One face of a helix, a neighbouring strand and the adjoining loops form the surface that this minibinder covers on its target, a DUF1659 domain-containing protein from Pediococcus. All structures and outcomes described here are computed predictions, and none comes from an experiment.

The target sequence, which may be one domain of the protein: MEKNWLKTAVAVTMSGEGHEDGLKRSFANMPEVVTDDQIKGLGNVLEAVSNDKFDFATVTTTEKIVNN

The starting binder: SYKFSKKRVRKVLKIGKKFFKNDPSNFIKFAHIFRYIVALANGDEKEAERVLKEAEKDGVEFTPELIKYLRKQVAEDAPKAIAHALVLAIQLN

Predicted complex (target, then binder):
């Protein structure tokens, strides 16, 4: 069996006034390998353009399993 | 409708400069994509056109498909579009 990467998405959750439960933003079409610095960059930009704080991110990877 | 102040623009450019510290060509791509998004979010079509011309001078291609995508993203969630510009700058090589 062979694993082929299909896609990676990062969901960034911010919290702040009006978003105390968390505001989630999903970024599709991320590179196969997502670095901590890339995740920090997404969160830092979202903080810079809002009054929210970066809380956490989740990374989701989808793979195709080929039976060969 | 979300608008970007000069203070927020400077903050984002500083983040991008640190993020692409060792990759100035990707910083240039990011900066053009970011300025285009800011112009769109502020409803400034003249500035949006100016950014496209400056991007072409720097060898950064805005295909019709990219322009359509960015306009849709800004209309839906301008802060998200700004953050995504970091990744788009890498991917458009």
């Amino acid at each position: 069996m062979e694993k082929n990467w299909l896609k990676t998405a990062v969901a960034v959750t911010m919290s702040g006034e009006g978003h105390e439960d968390g505001l989630k933003r999903s970024f599709a079409n991320m590179p196969e390998v997502v670095t901590d610095d890339q995740i920090k960059g997404l969160g830092n930009v979202l903080e810079a353009v809002s009054n929210d704080k970066f809380d956490f991110a989740t990374v989701t990877t989808t793979e195709k399993i080929v039976n060969n | 409708s979300y608008k970007f102040s000069k203070k927020r623009v400077r903050k984002v450019l500083k983040i991008g400069k640190k993020f692409f510290k060792n990759d100035p060509s990707n910083f240039i791509k990011f900066a053009h994509i970011f300025r285009y998004i800011v112009a769109l979010a502020n409803g400034d079509e003249k500035e949006a056109e100016r950014v496209l011309k400056e991007a072409e001078k720097d060898g950064v291609e805005f295909t019709p498909e990219l322009i359509k995508y960015l306009r849709k993203q800004v209309a839906e969630d301008a802060p998200k579009a700004i953050a995504h510009a970091l990744v788009l700058a890498i991917q458009l090589n």

The binder meets this surface mainly through its first and fifth helices. Each variant makes one swap in the reference, the best design up to that point, and is compared with it.

What does D77L do to the binder loop where Asp77 forms a salt bridge with the target's Arg25?

The modelled interaction gets much weaker. The binder can no longer be placed reliably on the target, so Leu77 has no contacts to interpret. Losing the negative charge opposite arginine is the likely cause.

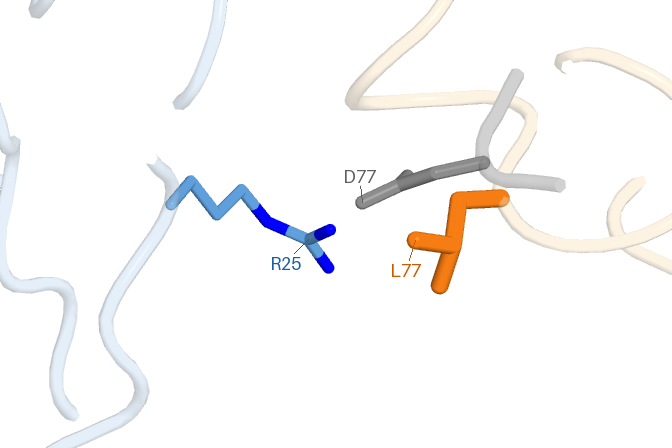
D77L is shown beside target Arg25, with the old side chain in gray, the new one in orange and the target in blue. In every panel, a dashed line is a polar contact in that particular model; only those that persist from model to model count as bonds in the text.

In the binder's first helix, Ile15 rests against target Asn44 and Val45, so how does I15F fare?

Predicted binding is about the same, and the reference stays. Phe15 keeps both partners and reaches target Gly41, while binder Val12 loses touch with Val45. The site seems to have room for a larger hydrophobic group without rewarding it.

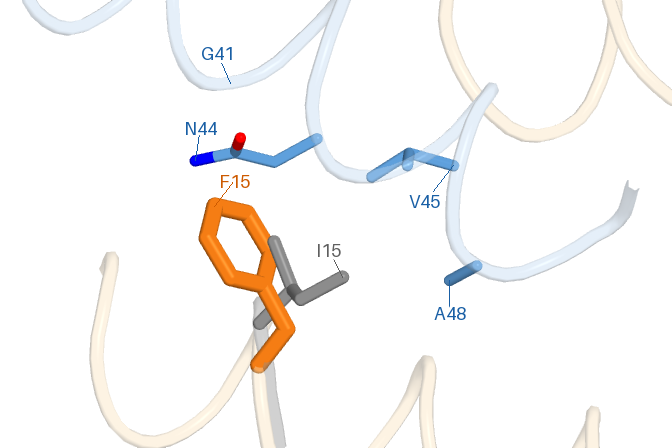
I15F is drawn with target Gly41, Asn44, Val45 and Ala48.

What follows from F19A, further along that helix, where Phe19 lies against target Gln38 and Gly41?

This variant underperforms badly in silico. Ala19 makes no lasting contact with the target, and small gains elsewhere do not compensate. A methyl group is probably too short to cover this end of the target helix.

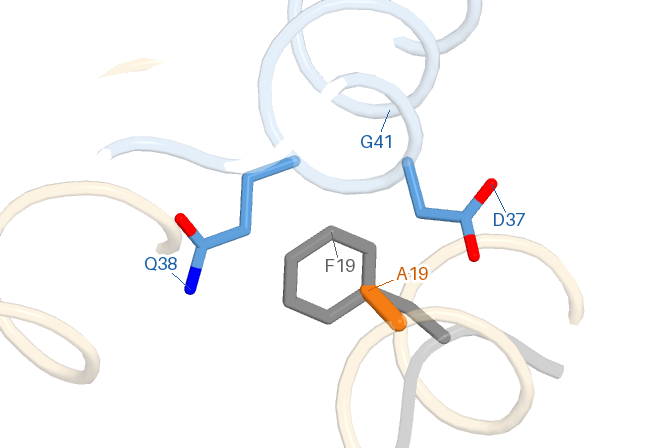
F19A appears alongside target Asp37, Gln38 and Gly41.

How does the binder respond to D77T, which puts a small polar residue in place of the aspartate paired with target Arg25?

The swap is predicted to impair binding severely. Thr77 only grazes Arg25, the salt bridge is gone, and binder Lys80 also loses contact with that arginine. Polarity alone appears to be no substitute for charge.

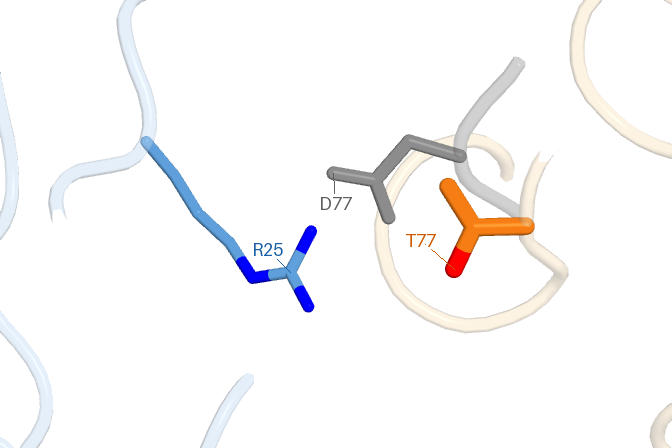
D77T is shown next to target Arg25.

What about K80M in the binder's fifth helix, where Lys80 lies along target Arg25 and Phe27 and hydrogen bonds to the backbone of Ser26?

The modelled interaction gets weaker. Met80 still touches Arg25 and Phe27, but the hydrogen bond disappears, as do some contacts with the target helix. Methionine mimics the hydrocarbon stem of lysine, which suggests that the charged tip contributes something.

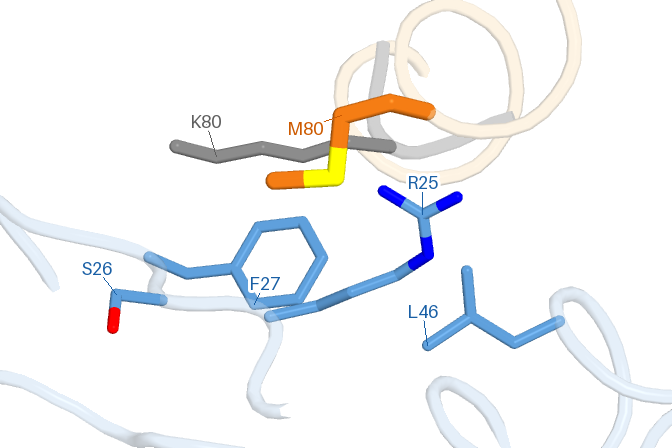
K80M is drawn among target Arg25, Ser26, Phe27 and Leu46.

What happens with D77N, which turns the binder's acidic partner for target Arg25 into an amide?

Predicted binding is greatly impaired, and no dependable bound arrangement emerges. Asparagine has nearly the shape of aspartate but is neutral, making this the clearest sign that the charge itself matters.

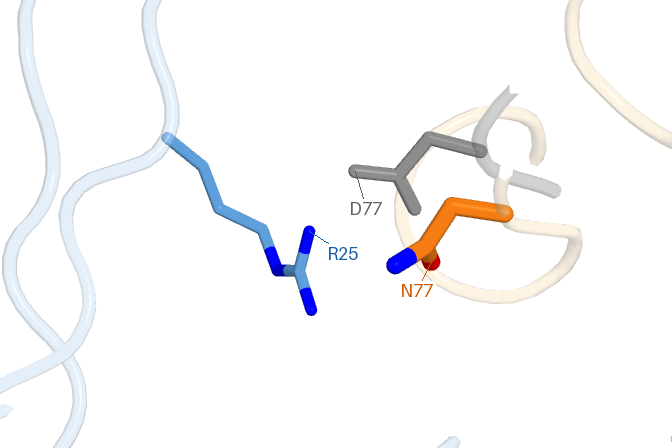
D77N appears with target Arg25.

Binder Pro79 sits early in the fifth helix against target Val49, so what is the effect of P79W?

The variant underperforms by a wide margin in silico, and its position on the target is too uncertain to give contacts. Tryptophan may be too bulky here, and proline, which often suits the first turn of a helix, may help set the local shape.

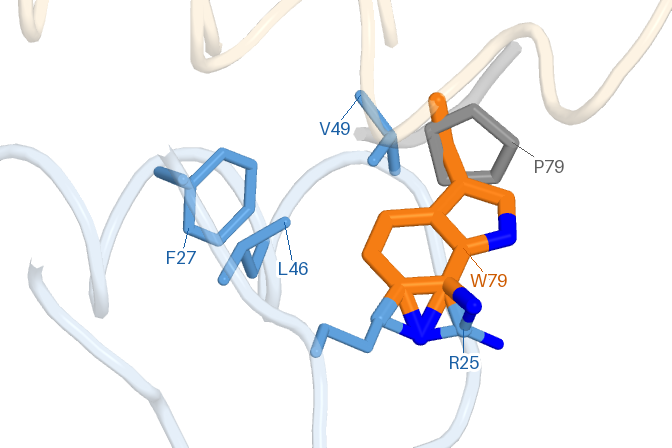
P79W is shown with target Arg25, Phe27, Leu46 and Val49.

How does F19L compare, exchanging the binder's ring at target Gln38 and Gly41 for a branched side chain?

The modelled interaction gets stronger, and this variant becomes the reference. Leu19 touches target Asp37 and Gln38. Binder Val87 gains target Leu42 and binder Ile90 reaches Met30 and Pro31, although some contacts with Val45 and Val49 lapse. Leucine plausibly keeps the coverage that alanine lacks while letting the fifth helix settle differently.

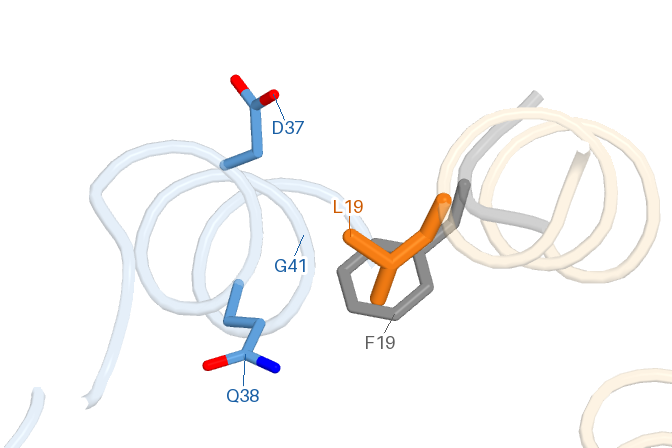
F19L is drawn beside target Asp37, Gln38 and Gly41.

With binder Leu19 now against target Asp37 and Gln38, what does L19R do?

It is predicted to impair binding sharply. Arg19 forms a salt bridge with Asp37 but leaves Gln38, and binder Ile90 parts from target Met30. A charge pair apparently does not repay the loss of leucine's packing, perhaps because charged groups must shed water to meet.

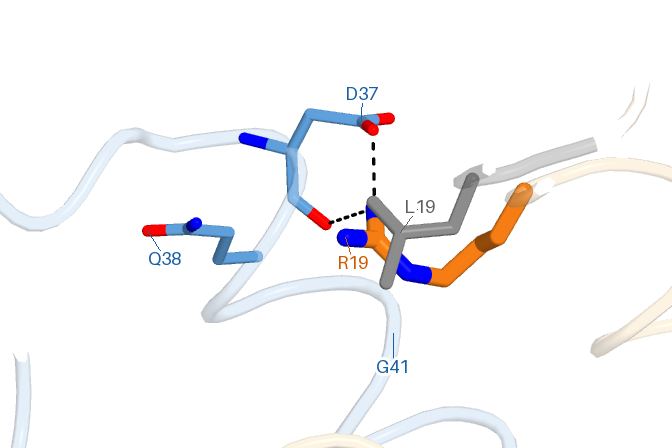
L19R appears with target Asp37, Gln38 and Gly41.

What comes of I15K, given that binder Ile15 now covers target Gly41, Asn44 and Val45?

The modelled interaction gets far weaker. Of those partners, Lys15 retains only the polar Asn44. Glycine and valine offer a nonpolar surface that probably suits a charged side chain poorly.

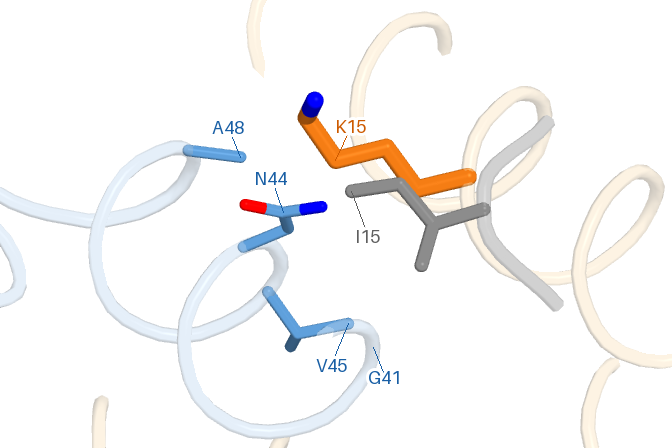
I15K is shown against target Gly41, Asn44, Val45 and Ala48.

And I15R, which replaces the same isoleucine over target Gly41, Asn44 and Val45?

In silico it underperforms heavily, with no trustworthy placement of the binder. Since phenylalanine is tolerated here and lysine is not, charge is a likelier problem than size.

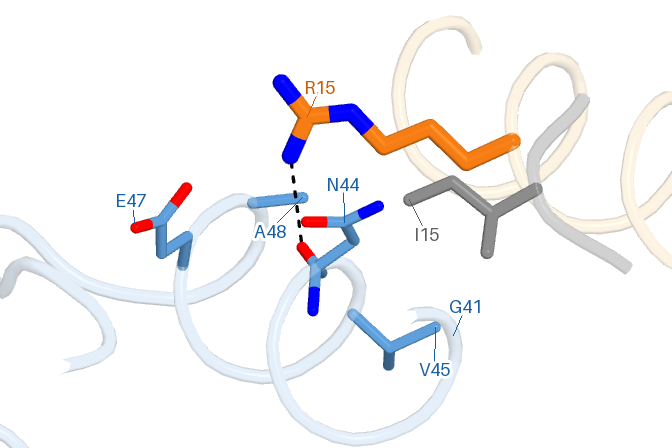
I15R is drawn with target Gly41, Asn44, Val45, Glu47 and Ala48.

What does V87M change in the binder's fifth helix, where Val87 touches target Phe27, Met30 and Leu42?

The swap is predicted to improve binding and joins F19L in the reference. Met87 gives up Phe27, keeps Met30 and Leu42, and extends to Pro31 and Gln38. Its longer, flexible side chain probably fits better between the target's loop and helix. Elsewhere, binder Pro79 regains target Val49.

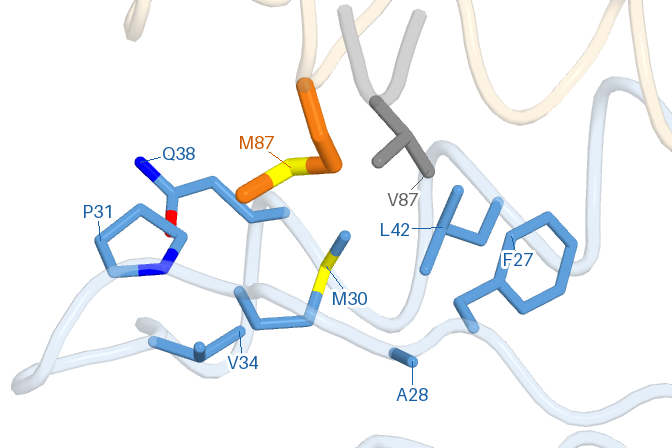
V87M is shown among target residues including Phe27, Met30, Pro31, Gln38 and Leu42.

How does P79I affect the spot where the binder's proline meets target Val49?

The modelled interaction gets weaker. Ile79 keeps Val49 and adds Arg25, while binder Ala83 loses target Val45 and binder Gln91 loses Pro31. Taken with the tryptophan variant, this suggests that the compact, rigid proline is worth more than extra reach.

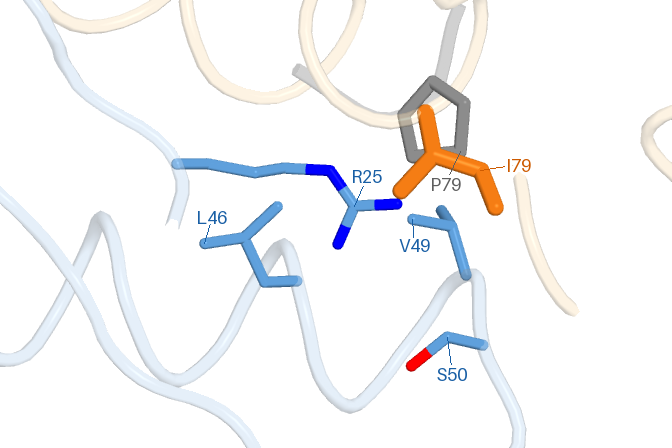
P79I appears beside target Arg25, Leu46, Val49 and Ser50.

Where does K80R leave the binder, whose Lys80 touches target Arg25 and Phe27 and bonds to the Ser26 backbone?

It performs about level with the reference in silico and is not carried forward. Arg80 keeps Arg25 and Phe27 but lacks the hydrogen bond. Methionine lacks it too and fares worse, so positive charge or polarity may matter more than that particular bond.

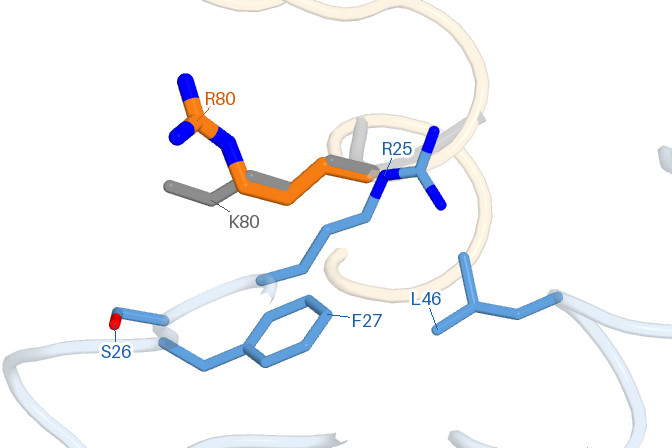
K80R is drawn with target Arg25, Ser26, Phe27 and Leu46.

What is the result of I82A, which shortens a side chain of the binder's fifth helix lying against target Val45 and Val49?

This variant outperforms the reference in silico and takes its place. Ala82 only brushes Val45, while binder Tyr2 gains packing with target Val49 and binder Arg8 reaches Ser50. The smaller residue may let its neighbours sit closer, though the contacts do not fully explain the gain.

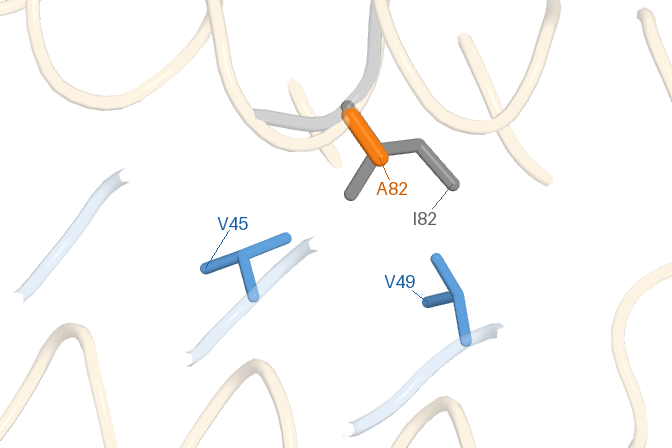
I82A is shown next to target Val45 and Val49.

Binder His84, also in the fifth helix, leans on target Phe27, so how does H84N do?

The modelled interaction is essentially unchanged, and the reference keeps histidine. Asn84 still touches Phe27, suggesting that this contact does not require a ring.

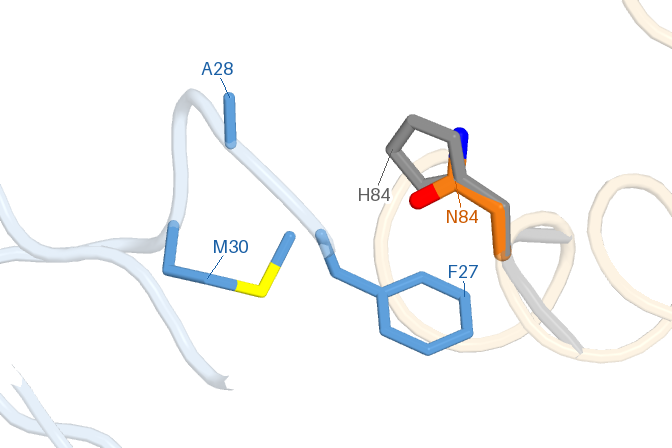
H84N appears with target Phe27, Ala28 and Met30.

Which design comes out best overall?

It is the one carrying F19L, V87M and I82A. It far outperforms the starting binder in silico, and its interface is predicted with confidence.

Its sequence: SYKFSKKRVRKVLKIGKKLFKNDPSNFIKFAHIFRYIVALANGDEKEAERVLKEAEKDGVEFTPELIKYLRKQVAEDAPKAAAHALMLAIQLN

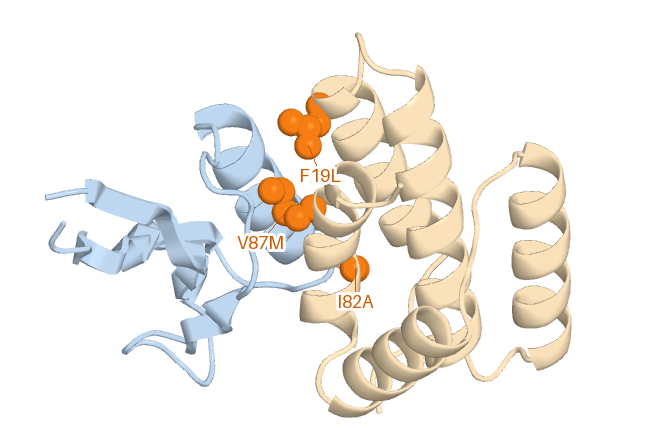
The whole final complex is shown with the target in pale blue, the binder in pale orange and the side chains that differ from the start as orange spheres.

What does this target want from a binder?

Along the target's strand, the predictions favor aspartate at binder position 77, opposite Arg25, and a long, positively charged side chain at 80. Position 84 accepts histidine or asparagine against Phe27. Along the target's helix, they favor hydrophobic residues of fitting size: isoleucine or phenylalanine at binder position 15, leucine at 19, proline at 79, a small alanine at 82, and methionine at 87 reaching toward target Met30 and Pro31. Binder Tyr2, Phe4, Val12, Ala83 and Leu86 also cover the patch around target Val45 and Val49, though no variant tests them.

The predictions argue against neutral replacements for Asp77, methionine at 80, larger residues at 79 and trimming position 19 to alanine. They also disfavor positive charge at 15 or 19, even where a salt bridge can form.